# Tuning a nanobody against a cyclophilin-like archaeal protein

The target was a cyclophilin TM1367-like domain-containing protein from a Thermoproteota archaeon, possibly just one domain of it.

Target sequence: MWGLVESVESYLVEVVMPSGKADIEIKRHLSPLTAERLYRNLPKRALVVRDGPKVYLFVEMTSKLEKGRRELRRGEVAFVPSKEALLIALKRMRLPSPVLLLGRVVSGLEVFESAATGQTAHVRRKDEP

Starting nanobody: QVQLVESGGGLVQAGGSLRLSCAASGSSIRGYLVGWYRQAPGKQREVVATSKDVDTLNYADSVKGRFTISRDNDKNTVDLQMNNLKPEDTADYYCRAILLEGSEDLPSYWGQGTQVTVSS

Predicted starting complex, target first:
């Protein structure tokens, strides 16, 4: 029954912050239309906004209608349609409006712990092996 | 709800200066991150400078030392002084206001833009 457990398609995205680099794994099956649109539109220079445990990267792209969710775990990454932004969750949280889950930070989560409003992040595709 | 209107764009020779102004109405800009963005033909929109408050300012590396953002909360304006302009600075310039409080019901606001052309 191989192939019935999980999607095999993932995108690796690098986020360069003033404090260092982080890697995000985007699992295409979570929000396939948004994931593809994001990846196709990289690289992006994104304004950083910090709101407590929420780190927003304003990537300024529209999304297609997809099923959202209101909960995020620490290290998860979602797209917030109303802000046209990526949201990195620094702790488990419940959100007032649905967000489009994309994946998670797989390395460098601590880079976002020092994120400050007004910084610029460089969001780019990570090279394939 | 905030409305933003940009002014001050125009044609200027390389090495010249322009001052852009972003006038806000409908609400005070206190509590908003206000930024200037630009979009050159065929390029993605990019952040140029931001003002979190009167004293907390940030600049893109490409404009640091040449551009100065300033905020006047009493006049409800955010200005961008652009000095030593280069042809690469040619773009549509946009003002944006982002509410820093955690309300998801308040979207960010954009102005209509003002065009800056720097001739060589």
């Amino acid at each position: 029954m191989w192939g019935l457990v999980e999607s095999v398609e993932s995108y690796l995205v690098e986020v360069v912050m003033p404090s260092g680099k982080a890697d995000i794994e985007i699992k295409r099956h979570l929000s396939p239309l948004t994931a593809e649109r994001l990846y196709r539109n990289l690289p992006k220079r994104a304004l950083v906004v910090r709101d407590g445990p929420k780190v927003y990267l304003f990537v300024e792209m529209t999304s297609k209608l997809e099923k959202g969710r209101r909960e995020l775990r620490r290290g998860e990454v979602a797209f917030v349609p109303s802000k046209e932004a990526l949201l990195i969750a620094l702790k488990r949280m419940r959100l007032p409006s649905p967000v489009l889950l994309l994946g998670r930070v797989v390395s460098g989560l601590e880079v976002f712990e020092s994120a400050a409003t007004g910084q610029t992040a460089h969001v780019r595709r990570k090279d394939e092996p | 709800q905030v409305q933003l209107v940009e002014s001050g764009g125009g044609l200027v020779q390389a090495g010249g200066s322009l001052r852009l102004s972003c006038a806000a109405s409908g609400s005070s800009i206190r509590g908003y991150l206000v930024g200037w963005y630009r979009q050159a033909p065929g390029k993605q929109r990019e952040v140029v400078a931001t003002s979190k408050d009167v004293d907390t300012l940030n600049y893109a590396d490409s404009v640091k030392g040449r551009f100065t953002i300033s905020r006047d909360n009493d006049k409800n304006t955010v200005d961008l002084q652009m000095n030593n302009l280069k042809p690469e600075d040619t773009a549509d310039y946009y003002c944006r206001a982002i509410l820093l409080e955690g309300s998801e019901d308040l979207p960010s606001y954009w102005g209509q833009g003002t065009q800056v052309t720097v001739s060589s």

The site centred on target strands carrying L47, V49, Y56 and F58, bordered by loop residues including E60, P96 and T117. The nanobody met it with CDR2, CDR3, L33 of CDR1 and part of its framework. Numbering runs sequentially along each chain and follows no antibody scheme.

All structures and binding effects here were computed, and none was checked by experiment. Each trial changed one nanobody residue in the best design so far, called the reference. Only improvements were carried forward.

## G102L

G102, in CDR3, only grazed the target's D51. Compared with the reference, G102L was predicted to leave affinity about the same. Leucine packed against the target's D51 and Y56, but the binder's Q44 lost a backbone hydrogen bond to N41, perhaps cancelling the gain. Glycine stayed.

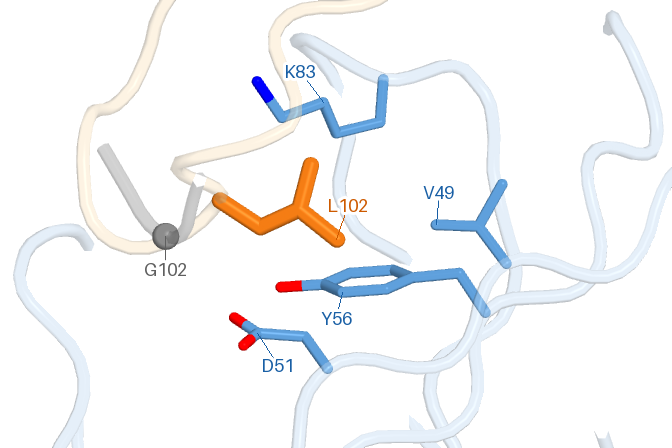
G102L beside the target's V49, D51, Y56 and K83, with the old side chain gray, the new one orange and target residues blue. Throughout, dashed lines are the polar contacts of just the one model drawn; the discussion ignores those that don't recur across predictions.

## E104F

E104, in CDR3, formed a salt bridge with the target's K54, hydrogen-bonded to Y56 and rested on P96. The E104F variant won on predicted affinity and became the reference. The ring lay against the target's V80, L95, P96, S97 and V99, while its backbone hydrogen-bonded to K83. Covering this largely nonpolar patch apparently outweighed losing the salt bridge.

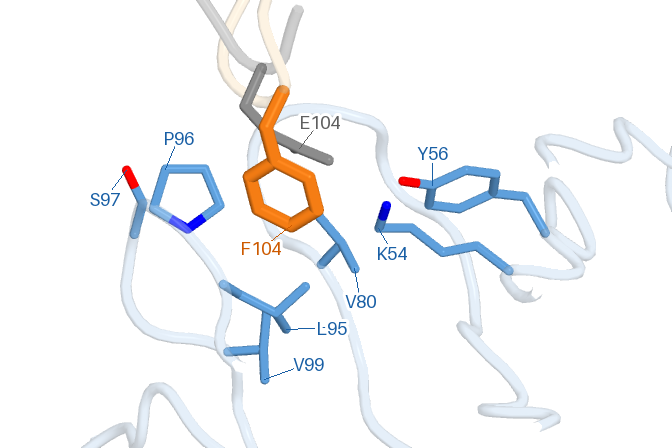
E104F with the target's K54, Y56, V80, L95, P96 and V99.

## R96W

R96, in CDR3, leaned on the target's F58 and formed a salt bridge with E60. R96W worsened modelled binding. Tryptophan gave up both partners for the target's L47, which also gained contact with the binder's Y37 and V47 but lost L33. The added packing probably could not replace the charge pair.

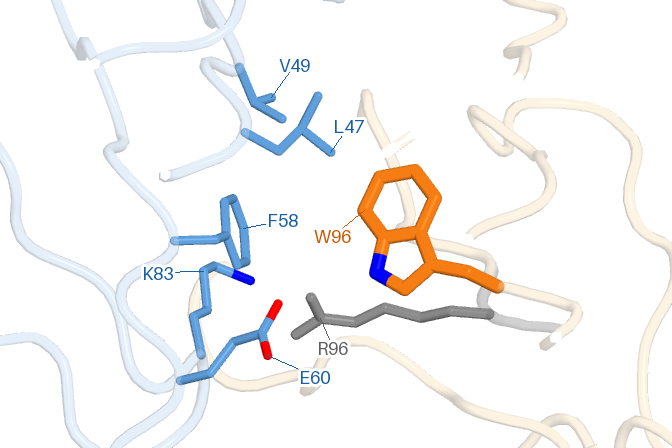
R96W with the target's L47, F58 and E60.

## F104M

F104 covered the target patch around V80 and P96. Set against the reference, F104M showed inferior computed binding. Methionine packed only on the target's K83, and the binder's L33 slipped off L47. A flexible, nonpolar chain seemed a poor substitute for a ring.

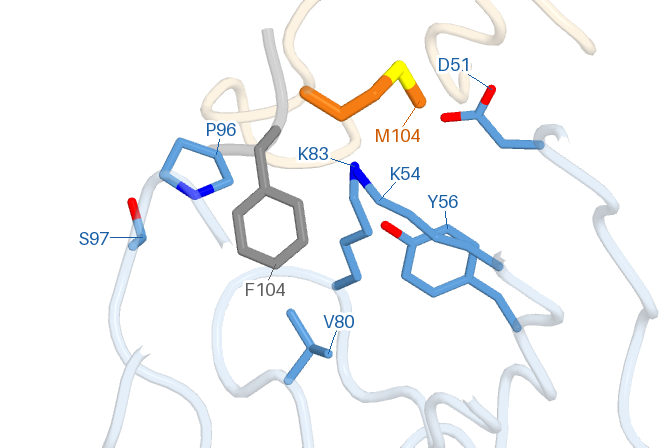
F104M with the target's Y56, V80, K83 and P96.

## I98R

I98, in CDR3, sat against the target's F58. I98R was predicted to reduce affinity sharply. The variant had no reliable docked position, so its contacts were unknown. Plausibly, a long, charged side chain could not fit this nonpolar spot.

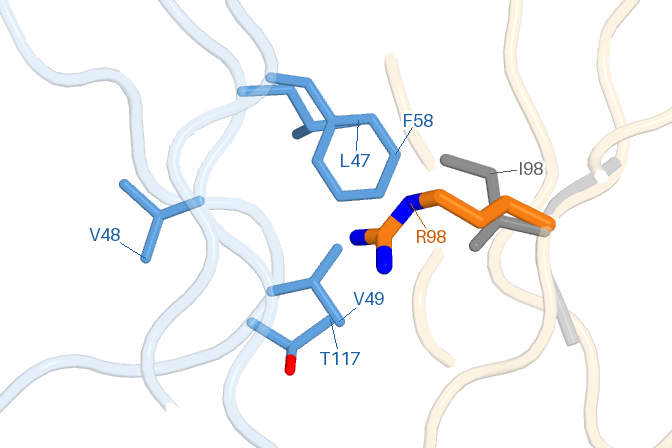
I98R laid onto the reference pose, near the target's L47, V49 and F58.

## L100E

L100, in CDR3, brushed the target's V49, D51 and T117. The L100E variant lost heavily on predicted affinity. No trustworthy complex emerged, though a carboxylate would be expected to sit badly beside the target's nonpolar V49 and acidic D51.

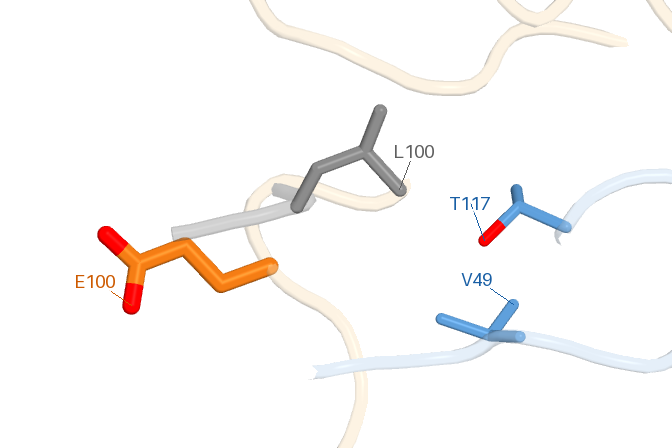
L100E laid onto the reference pose, near the target's V49 and T117.

## T50I

T50, in CDR2, packed against the target's L47. T50I weakened binding in the model. Isoleucine kept the same partner, so the contacts did not explain the drop.

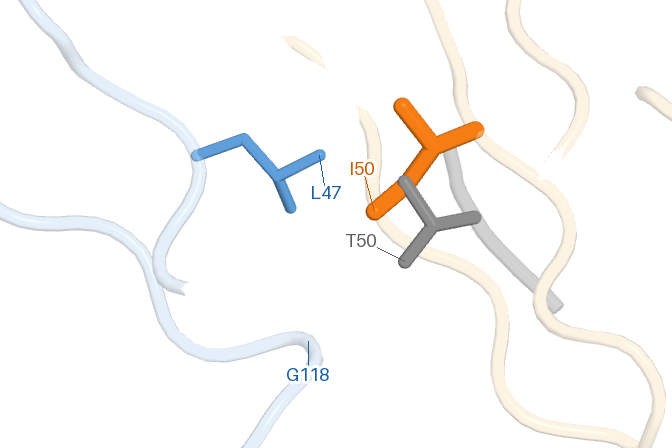
T50I with the target's L47 and G118.

## L100K

L100K put a positive charge where leucine lightly met the target's V49, D51 and T117. Its computed binding fell below the reference's. Lysine only skimmed D51 and formed no salt bridge, although the binder's F104 gained contact with Y56. Even light nonpolar contact at position 100 seemed worth more than a potential charge pair.

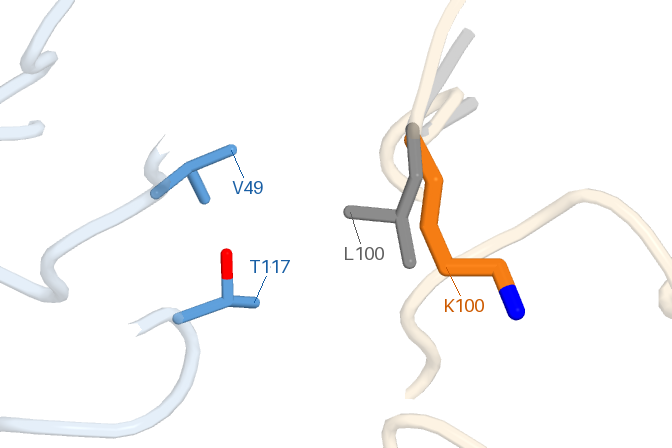
L100K with the target's V49 and T117.

## L100H

L100H placed a polar ring at the same leucine position, beside the target's V49, D51 and T117. The change was predicted to lower affinity. Histidine kept just a faint touch on V49. Together with glutamate and lysine, it suggested a preference for a nonpolar side chain here.

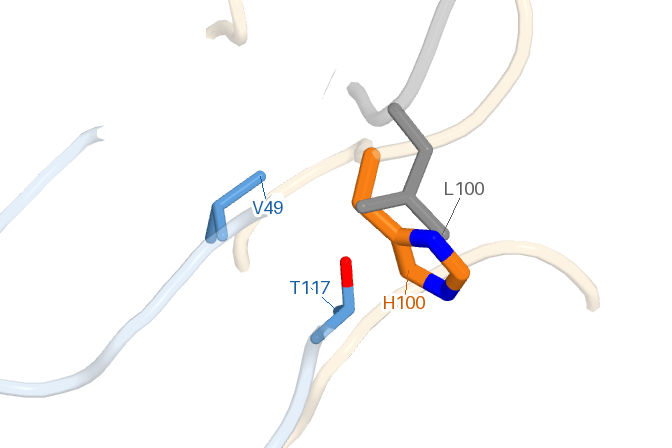
L100H with the target's V49 and T117.

## T50L

T50L replaced the threonine resting on the target's L47. The variant lost to the reference on predicted affinity. Leucine reached the target's L47 and G118, but the binder's L33 left L47, and its Y37 lost both packing and a hydrogen bond with E60. As with isoleucine, a larger nonpolar residue may have suited this space less well than small, polar threonine.

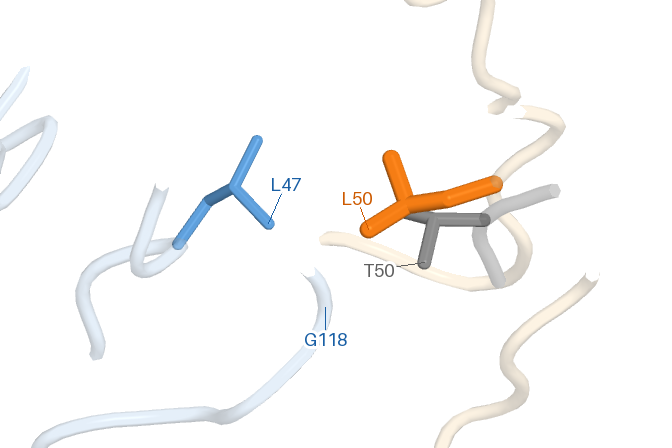
T50L with the target's L47 and G118.

## F104L

F104L exchanged the ring on the target's V80, L95, P96, S97 and V99 for a branched chain. Modelled binding worsened. Leucine touched the target's Y56, L95 and P96, and its backbone hydrogen-bonded to S82 instead of K83. The binder's L33 and Y37 also lost their hold on L47 and E60, respectively. Leucine was probably too small to span the patch.

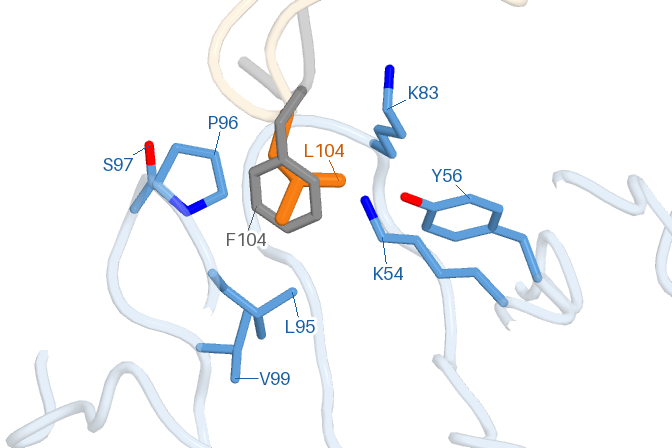
F104L with the target's Y56, L95, P96 and V99.

## S108D

S108, in CDR3, had only a glancing contact with the target's S82. Against the reference, S108D was inferior in computed binding. Aspartate brushed the target's F58 and K83 without forming a salt bridge. The binder's L100 and L106 gained packing, while its D105 lost a hydrogen bond to S97, leaving no clear cause.

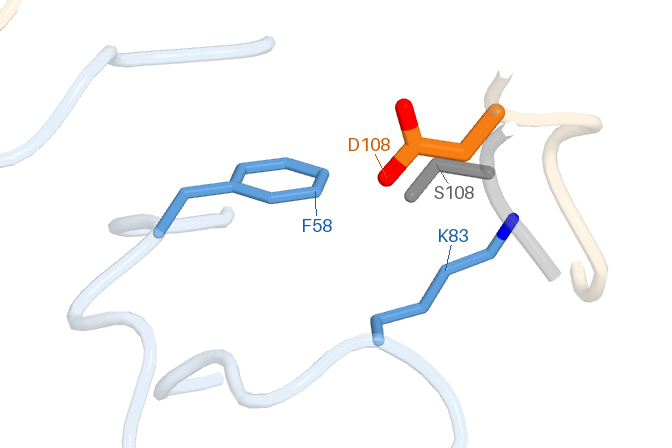
S108D with the target's F58 and K83.

## S108L

S108L made that serine, at the fringe of the target's S82, larger and nonpolar. Affinity was predicted to fall. Leucine made only slight contact with the target's S82 and K83, and the binder's Y37 lost its hydrogen bond to E60. Neither replacement found a firm partner, suggesting little to gain at this edge.

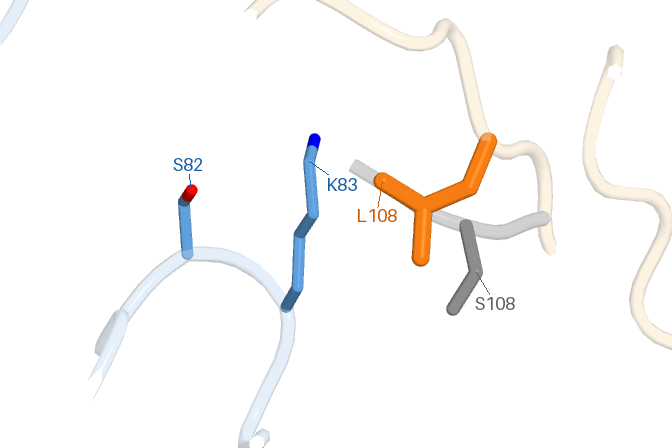
S108L with the target's S82 and K83.

## E101T

E101, in CDR3, had no consistent contact with the target. The E101T variant came out ahead on predicted affinity and became the reference, retaining F104. Threonine had no steady partner either. Elsewhere, the binder's L33 packed on the target's G118, its V47 met T120, and its T50 hydrogen-bonded to the G118 backbone, while its D105 lost the bond to S97. The benefit was presumably indirect, perhaps through loop shape or the removal of a negative charge.

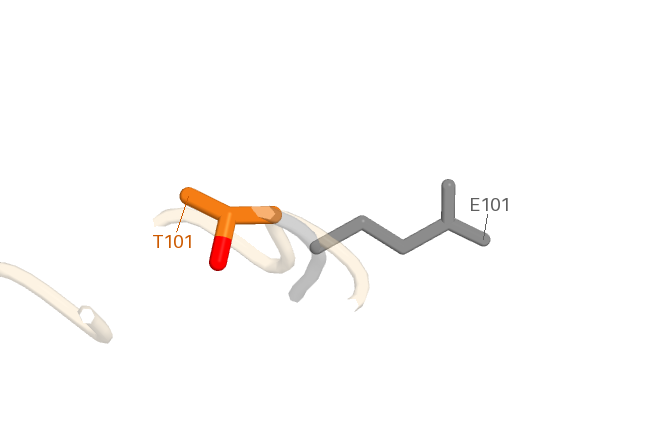
E101T, with no target residue close enough to draw.

## F104D

In this reference, F104 packed on the target's V80, L95 and P96, with a backbone hydrogen bond to K83. F104D greatly worsened modelled binding. Aspartate held no steady contact, and the binder's L33, Q44 and V47 lost interactions too. A short, charged side chain apparently could not anchor the loop on this patch.

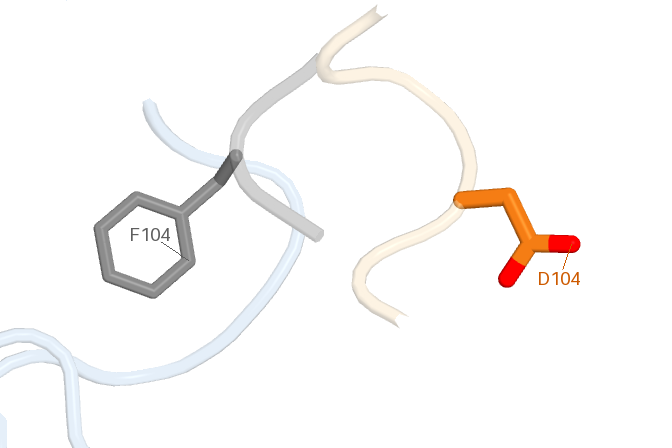
F104D, with the old binder laid onto the new pose and no target residue close enough to draw.

## F104E

F104E restored the starting glutamate in place of the ring on the target's V80, L95 and P96, now alongside T101. Its computed binding was far below the reference's. The salt bridge to the target's K54 and hydrogen bond to Y56 returned, with packing on V80, but L95 and P96 were released. The binder's L33 and V47 also lost packing. Again, polar bonds seemed worth less here than aromatic coverage.

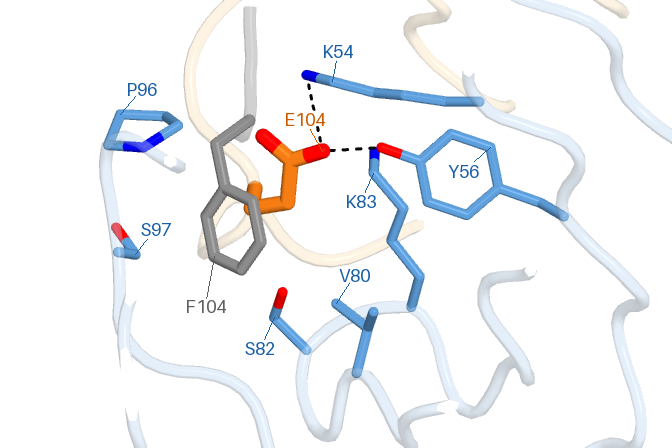
F104E, with the old binder laid onto the new pose, near the target's K54, Y56, V80 and P96.

## F104W

F104W enlarged the ring lying on the target's V80, L95 and P96. It was predicted to enhance affinity greatly and became the reference. Tryptophan kept those contacts and the backbone bond to K83, and extended to the target's K54, Y56, L87, S97 and V99. It also hydrogen-bonded to S97. The indole likely filled the patch more completely while offering a hydrogen-bond donor that phenylalanine lacks.

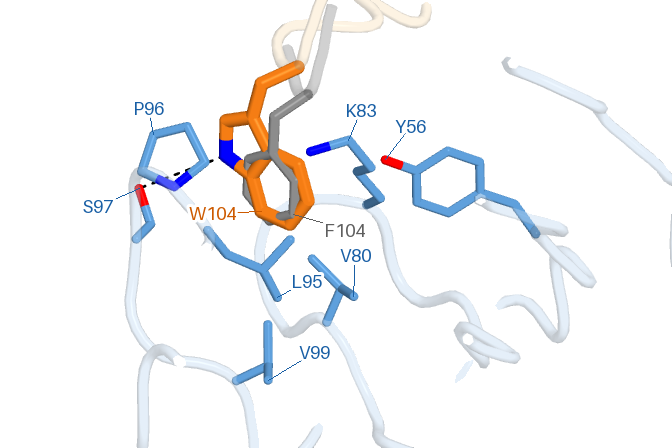
F104W with the target's Y56, V80, L95, P96, S97 and V99.

## N58Y

N58, in CDR2, just reached the target's G118 and Q119. The N58Y variant lost by a wide margin on predicted affinity. Its placement on the target was too uncertain to read contacts from, though the bulky ring may have crowded that part of the surface.

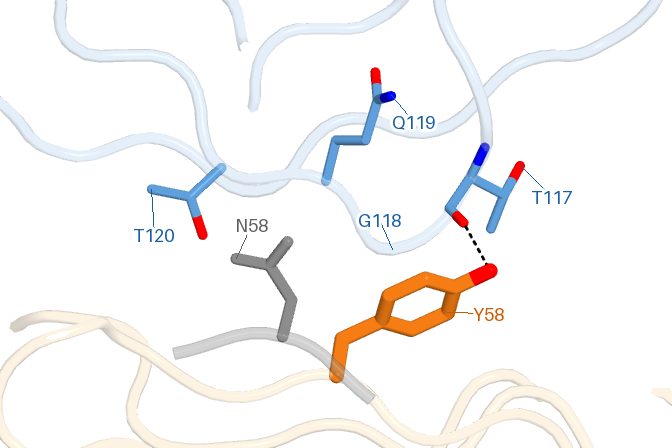
N58Y laid onto the reference pose, near the target's T117, G118, Q119 and T120.

## What this target wants from a binder

The best design was E101T+E104W relative to the start. Its predicted binding was far stronger, and its interface was modelled with confidence.

Final nanobody: QVQLVESGGGLVQAGGSLRLSCAASGSSIRGYLVGWYRQAPGKQREVVATSKDVDTLNYADSVKGRFTISRDNDKNTVDLQMNNLKPEDTADYYCRAILLTGSWDLPSYWGQGTQVTVSS

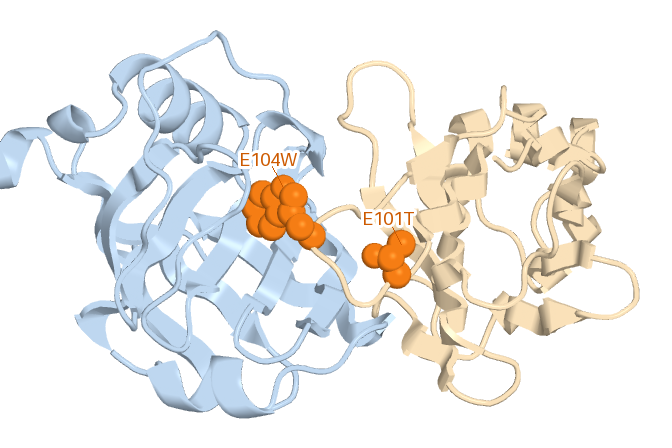
The final complex, with the target pale blue, the binder pale orange and the changed side chains as orange spheres.

Above all, the predictions favored a large aromatic at binder position 104, covering the target's Y56, V80, L87, L95, P96 and V99. Tryptophan did best, followed by phenylalanine, while aliphatic and especially acidic residues fell short.

They also favored nonpolar I98 on the target's F58, nonpolar L100 against V49 and T117, and positively charged R96 paired with the target's E60. Small, polar T50 suited the space by the target's L47 and G118, and threonine beat glutamate at binder position 101 without steady contact of its own. The binder's L33, Y37, Q44, V47, K52, A60, L106 and W110 completed the interface but were never varied.

The changes to avoid, by these predictions, were charged or polar residues at binder positions 98 and 100, trading the R96 salt bridge for a ring, and extra bulk at 50, 58 or 108. A light contact did not necessarily mean room to grow.